Target, an NlpC/P60 domain-containing protein from Desulfobulbaceae: MIRTLLPLLLALLLSACGQKQVSYYPASTALADSGQVKQALQRHYQQWRGVPYRIGGSSQSGVDCSAFTQLTYSQLFGVNPGRSTDDQLARGRTVSRGALRPGDLVFFRTGKGKHVGIYFDDGWFVHASASKGVTASTLNRSYWDRNFIAARRY

Starting nanobody (VHH): QVQLQESGGGLVQAGGSLRLSCAASGSISGIVLMGWYRQAPGKLRELVAAITSGGITSYADSVKGRFTISRDNAKNTVYLQMNSLKAEDTAVYYCNARQFRDDTTYDYWGQGTQVTVSS

The two are predicted to dock like this:
Amino acid sequence: MIRTLLPLLLALLLSACGQKQVSYYPASTALADSGQVKQALQRHYQQWRGVPYRIGGSSQSGVDCSAFTQLTYSQLFGVNPGRSTDDQLARGRTVSRGALRPGDLVFFRTGKGKHVGIYFDDGWFVHASASKGVTASTLNRSYWDRNFIAARRY
Amino acid sequence: QVQLQESGGGLVQAGGSLRLSCAASGSISGIVLMGWYRQAPGKLRELVAAITSGGITSYADSVKGRFTISRDNAKNTVYLQMNSLKAEDTAVYYCNARQFRDDTTYDYWGQGTQVTVSS
Repeated sequence: MIRTLLPLLLALLLSACGQKQVSYYPASTALADSGQVKQALQRHYQQWRGVPYRIGGSSQSGVDCSAFTQLTYSQLFGVNPGRSTDDQLARGRTVSRGALRPGDLVFFRTGKGKHVGIYFDDGWFVHASASKGVTASTLNRSYWDRNFIAARRY
Repeated sequence: QVQLQESGGGLVQAGGSLRLSCAASGSISGIVLMGWYRQAPGKLRELVAAITSGGITSYADSVKGRFTISRDNAKNTVYLQMNSLKAEDTAVYYCNARQFRDDTTYDYWGQGTQVTVSS
């Protein structure tokens, strides 16, 4: 049994993430090269486009918005942003809408809930849409424009 | 469990080249990242190079232009081509694999292979 010794030992005991996973791969490393990020997102989108939306879904048979983000981030960037939209919104650094770059997470109000997508470029982002499945949508003069609430950089 | 086996380390003169290999075996489904870290005596382990399953490569600034990471998916093997080696590249090189499974991320490490660059 290996325990991390800190002055406040209880803070590092196991829960779901209780013994903090030691991550040697910084979240920002894969995301720093926008050219590679765009190319990876485009290839990934071609494999996923049209996958149907499913609440709680986490595969190509059906996926929800935060699972699509989680799987994409894990596979393309080696980063786990968390399973839920709320977890993904609570992590990363705040980014203004005018400073978006490829890979940033973009968040929206949708009815009584929240929605997340991955920014690509030129106002476009990819996401699992409840009505269209995995698709690309624009932030510019759209439903998504009016409902934008935040962006996060990992 | 994922097992990682490094090979290709050794003694080389400055300016020379080495190629490290890391073969993954076991329950390898869900590996999303493989990479190389190094640790010199008295120093912290640092990232050298990594490649994601999506094909994104990353390098430490100190090795850019000299080292190249690549992957052979059929063999579940990652390579580090190390050219123009310098004395400061002397370290134990460790392979790392990151597996994503059941909403959880797991990290696995090889035993390490010594690289020694003599002047």

The site combines helical target residues (T29, A30, Q36, V37, A40, R43, Q70, L71 and S74 to F77) with loop residues, including Y25, G78 and N80. The nanobody's L33, L47, A50 and S58 surround target Y25, its CDR2 lies along the helices, and its CDR3 reaches Q70, G78 and N80. Numbering is sequential along each chain, not an antibody scheme.

Every structure and outcome here reflects how a structure prediction model sees the interface, and none comes from an experiment. Each design is compared with the parent sequence, the best so far, and its edits carry forward only if it scores higher.

## Design 1: I56L

What happens when I56L swaps one CDR2 hydrophobe for its isomer?

The design scores far below the parent sequence. I56 nestles among target A30, Q36, V37, A40 and F77, whereas with leucine the model finds no reliable placement for the nanobody. The two residues branch at different carbons, so this patch probably selects for shape as well as hydrophobicity.

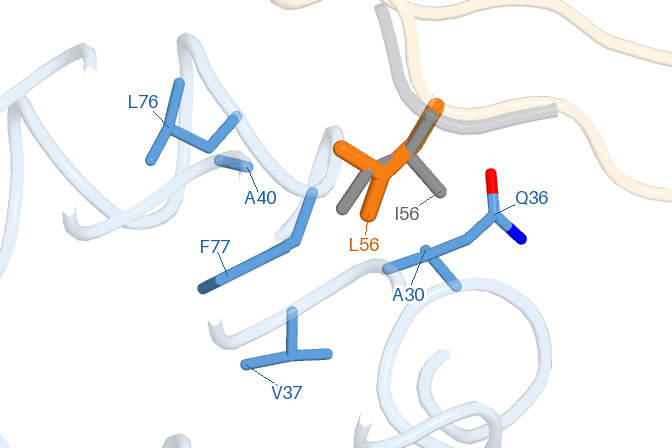
I56L, with the old side chain gray, the new one orange, and target residues including V37, A40 and F77 blue. The close-ups each come from a single predicted structure, whose polar contacts are dashed; the text counts only contacts that most of the models share.

## Design 2: S58E

How does S58E, at the end of CDR2, compare?

It underperforms badly in silico. Binder S58 hydrogen-bonds to target Y25 and rests against Y25 and T29. With glutamate, no convincing complex emerges, plausibly because a longer, charged side chain fits poorly beside the ring.

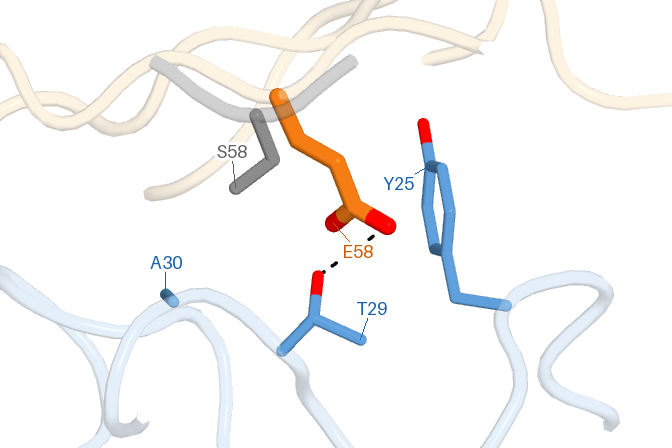
S58E with target Y25, T29 and A30.

## Design 3: L33I, T52V, D103R

What comes of editing all three CDRs with L33I, T52V and D103R?

The combination scores below the parent sequence. The nanobody repositions, and residue 33 leaves target Y25 for G78. V52 still touches target L76 and F77 but lacks the hydroxyl that bonded to the L76 backbone.

R103 trades a backbone hydrogen bond to target N80 for bonds to Q70 and the R83 backbone, bringing its positive charge near that of R83. Binder G54 also loses its bond to target Q75, and I56 its contact with V37. No single edit can be blamed.

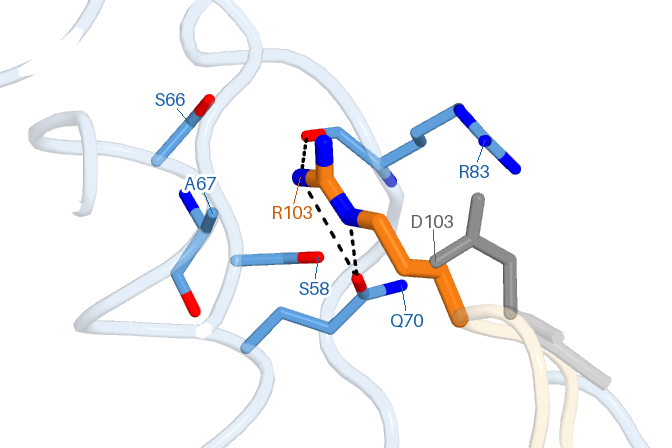
D103R with target S58, A67, Q70 and R83.

## Design 4: L33V, A50D, S58F

How do L33V in CDR1 and A50D and S58F in CDR2 fare together?

They underperform in silico. All three original residues touch target Y25, and in the altered binding geometry none of the replacements does. V33 only grazes target G78, D50 brushes T29, and F58 leans on T29 with no hydroxyl to offer. Losing the cradle around Y25 is a likely cause, though the edits' shares are unknown.

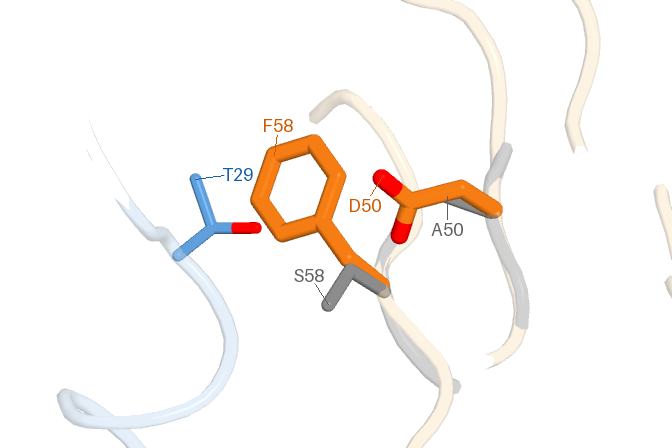
S58F and A50D near target T29, with the old binder superimposed on the new pose.

## Design 5: T52M

What is the effect of T52M alone in CDR2?

This design scores below the parent sequence. Methionine keeps threonine's contacts with target L76 and F77 and adds A30, but its side chain cannot make the hydrogen bond to the L76 backbone. Extra nonpolar contact seems a poor exchange for that bond.

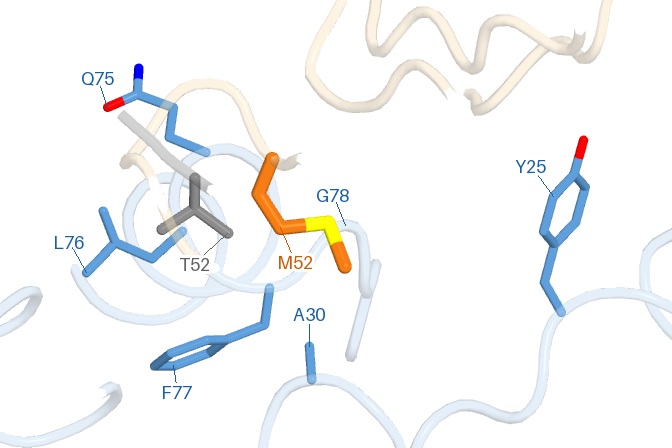
T52M with target A30, L76 and F77.

## Design 6: G54E

What does G54E do at the tip of CDR2?

It underperforms the parent sequence in silico. The G54 backbone hydrogen-bonds to target R43 and to the Q75 backbone, while E54 merely rests against L76 and forms no salt bridge with R43. Binder S53 also loses its bond to Q75, and I56 its contact with V37. Glycine probably permits a close turn that a side chain disturbs.

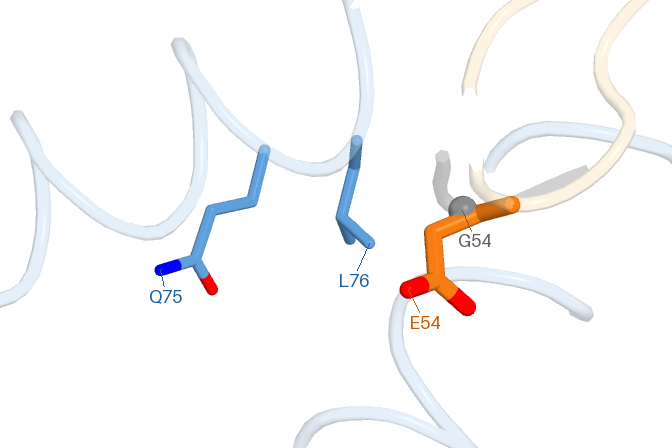
G54E with target Q75 and L76.

## Design 7: D103Y

Where does D103Y, in CDR3, leave the design?

It scores above the parent sequence. Residue 103 keeps its backbone hydrogen bond to target N80, and tyrosine adds a hydrogen bond to the target's S58 while lying against S58 and R83. The hydroxyl-tipped ring reaches surface that aspartate leaves unused, which may explain the gain. D103Y carries forward.

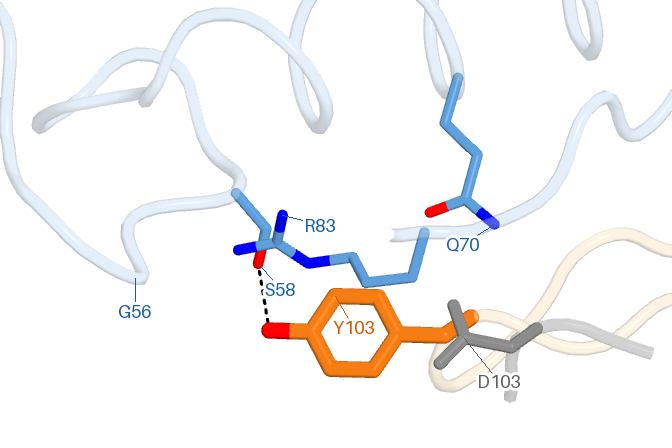
D103Y with target S58, Q70 and R83.

## Design 8: T52S, T57I, T104K

What follows from T52S and T57I in CDR2, plus T104K in CDR3?

The design scores about level with the parent sequence. Serine preserves the hydroxyl bond to the target L76 backbone, though contact with F77 goes. Residue 57 bonds to target Q36 through its backbone, which isoleucine does equally well. K104, like threonine, only skims target N80. The hydrogen bonds survive, consistent with the tie, and the edits are set aside.

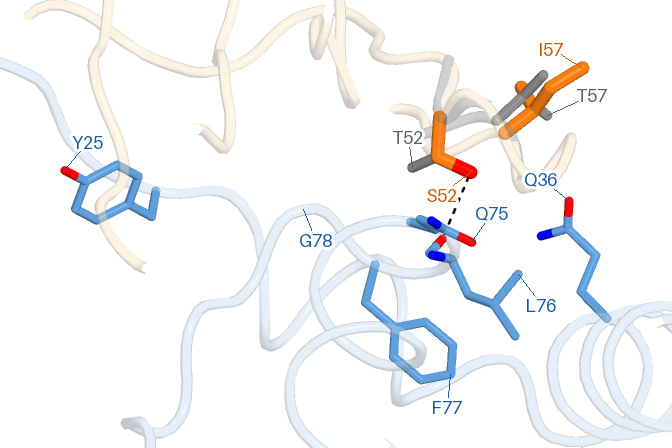
T52S and T57I with target Q36, L76 and F77.

## Design 9: T52D

How does the CDR2 edit T52D turn out?

It falls far below the parent sequence. Threonine hydrogen-bonds to the target L76 backbone beside F77, while the aspartate version yields no trustworthy complex. A carboxylate normally cannot donate a hydrogen bond, and burying its charge against these nonpolar residues is probably costly.

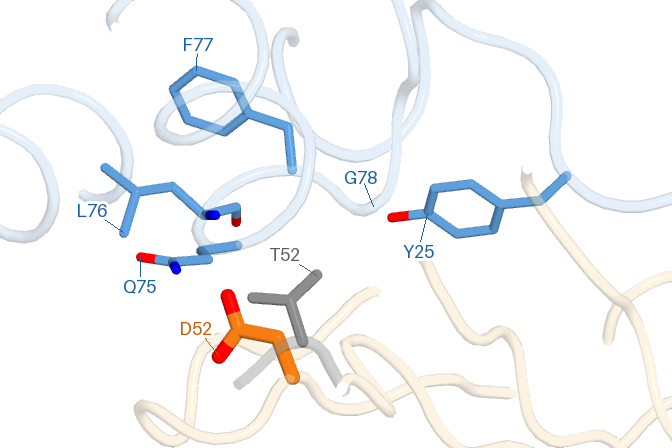
T52D near target L76 and F77, with the variant superimposed on the parent's pose.

## Design 10: T52S, T57I, Y103G

What if T52S and T57I accompany Y103G in CDR3?

This set outperforms the parent sequence in silico. S52 keeps the bond to the target L76 backbone and I57 the bond to Q36, although S52 stops nestling against L76 and F77, and I56 loses target A30 and V37.

G103 gives up tyrosine's contacts with target S58 and R83, but its backbone now bonds to Q70 as well as N80. Glycine's flexibility may let the loop settle closer, though this comparison alone cannot divide the credit. All three edits carry forward.

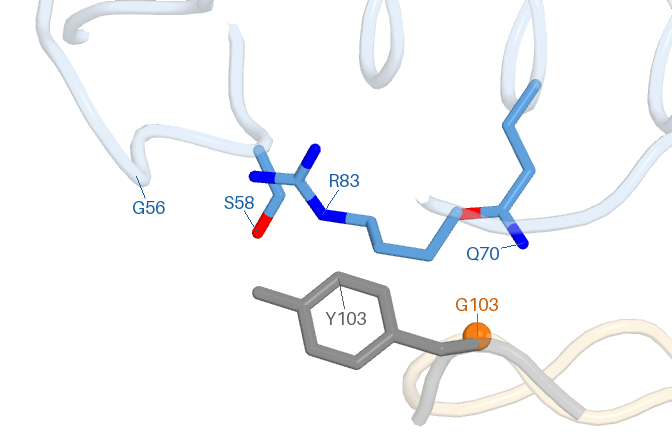
Y103G with target S58, Q70 and R83.

## Design 11: S53V

Does S53V in CDR2 change the standing?

The score is essentially unchanged. Serine's hydrogen bond to the target Q75 backbone gives way to valine resting against Q75, and binder I56 regains target A30. These contacts may offset the lost bond, or the bond may matter little. The parent keeps S53.

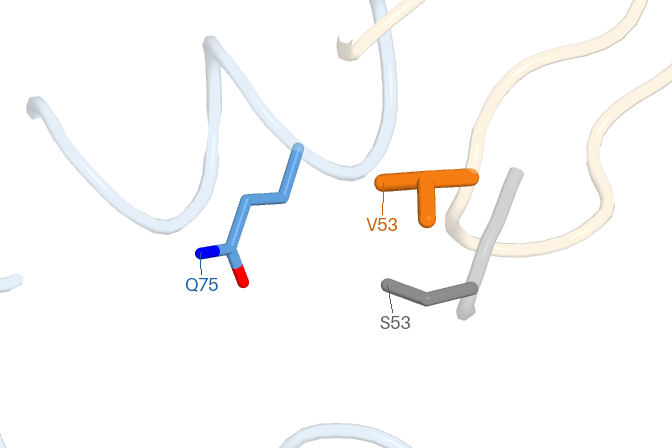
S53V with target Q75.

## Design 12: A50V

What does A50V bring at the base of CDR2?

The design underperforms by a wide margin in silico. Alanine and valine both touch target Y25, so the contacts do not explain the drop. One possibility is that the space beside the ring suits nothing much larger than a methyl group.

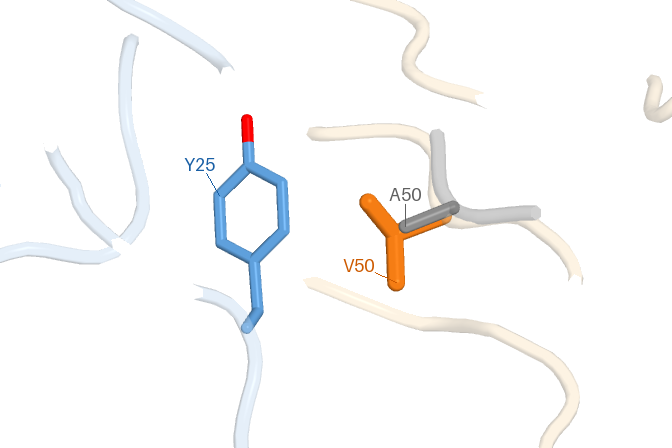
A50V with target Y25.

## Design 13: S52Y, S53Q, G55L

How does CDR2 respond to S52Y, S53Q and G55L together?

The result is far below the parent sequence. Y52 meets target A30 and F77 but loses the bond to the L76 backbone, and Q53 touches Q75 without serine's hydrogen bond. L55 lies against target R43, where glycine only brushed Q36.

The nanobody moves, and its L33, L47 and A50 all leave target Y25. The combined bulk probably levers it out of place, but no edit is isolated.

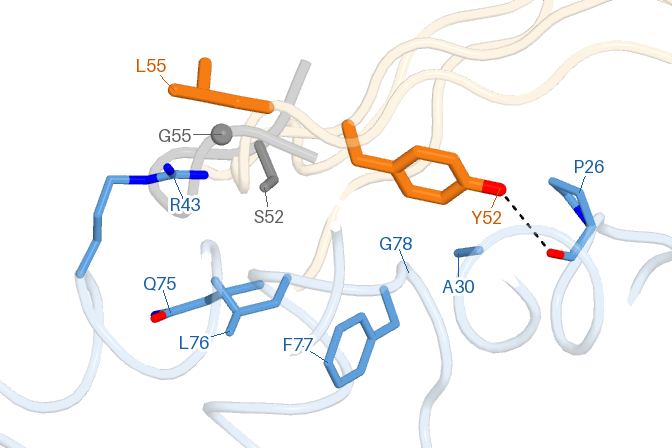
S52Y and G55L with target A30, R43, L76 and F77.

## Design 14: R98K

What happens when R98K exchanges one positive residue for another in CDR3?

It scores far below the parent sequence. Arginine hydrogen-bonds to the target G78 backbone, whereas lysine bonds to S23 and lies against Y25. New contacts of binder L33 with G78 and W109 with S23 do not compensate. Arginine's reach and flat guanidinium group appear to matter beyond its charge.

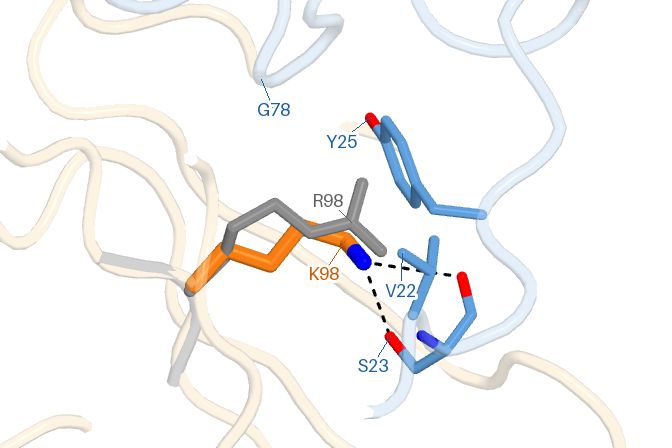
R98K with target S23, Y25 and G78, with the old binder superimposed on the new pose.

## Design 15: L33I

How does the CDR1 edit L33I perform by itself?

It underperforms severely in silico. As in design 3, residue 33 abandons target Y25 for G78, and added contacts of binder I56 with A30 and R98 with Y25 fail to make up for it. Valine also missed Y25 in design 4, suggesting that side chains branched next to the backbone cannot meet the ring as leucine does.

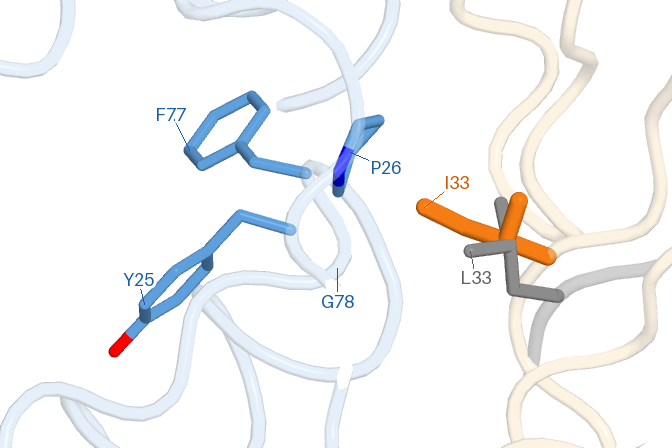
L33I with target Y25 and G78.

## Design 16: T104K

What does T104K do alone in CDR3?

It outperforms the parent sequence in silico and is kept. Both threonine and lysine only graze target N80, so the contacts leave the gain unexplained. This design differs from design 8, which merely tied its parent, only by Y103G. That points to a benefit from glycine in this background.

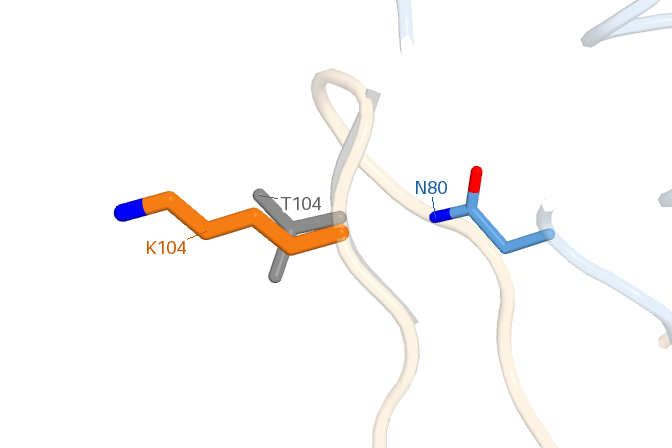
T104K with target N80.

## The overall best design

Design 16 scores far above the starting nanobody and has a confidently predicted interface. Relative to the start, it carries T52S, T57I, D103G and T104K. In its model, framework residues Y37, R45 and W109 also contact target Y24, and binder T105 hydrogen-bonds to N80.

Final sequence: QVQLQESGGGLVQAGGSLRLSCAASGSISGIVLMGWYRQAPGKLRELVAAISSGGIISYADSVKGRFTISRDNAKNTVYLQMNSLKAEDTAVYYCNARQFRDGKTYDYWGQGTQVTVSS

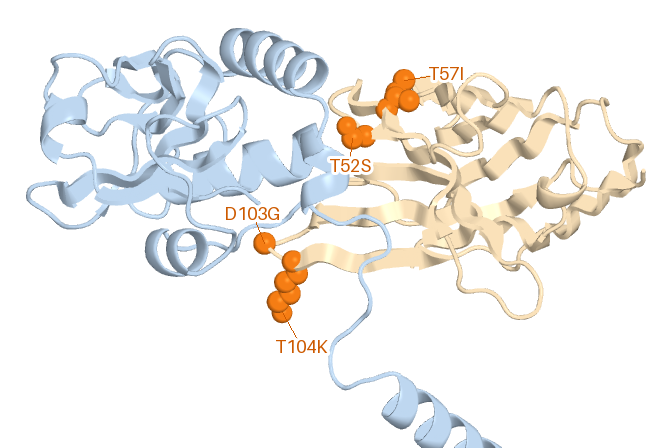
The final complex, with the target pale blue, the binder pale orange, and side chains that differ from the start as orange spheres.

## What this target wants from a binder

The predictions favor a close cradle for target Y25, made from the binder's L33, L47, a small A50 and the hydroxyl of S58. Along the helices, they favor a small hydroxyl side chain at binder position 52 for the L76 backbone, glycine at 54 for R43 and Q75, and isoleucine at 56 against Q36, V37 and F77. Positions 53 and 57 look more tolerant, accepting valine and isoleucine respectively.

In CDR3, the favored residues are arginine at 98 for the target G78 backbone and glycine at 103, whose backbone bonds to Q70 and N80, with tyrosine also preferred there to aspartate. Lysine at 104 helps in the final background for no evident structural reason. F100, against target Q70, L71 and S74, is untested.

The predictions argue against acidic residues at binder positions 52, 54 and 58, added bulk at 50 or 52, and assuming that similar residues are interchangeable, since L33I, I56L and R98K each score far below their parent.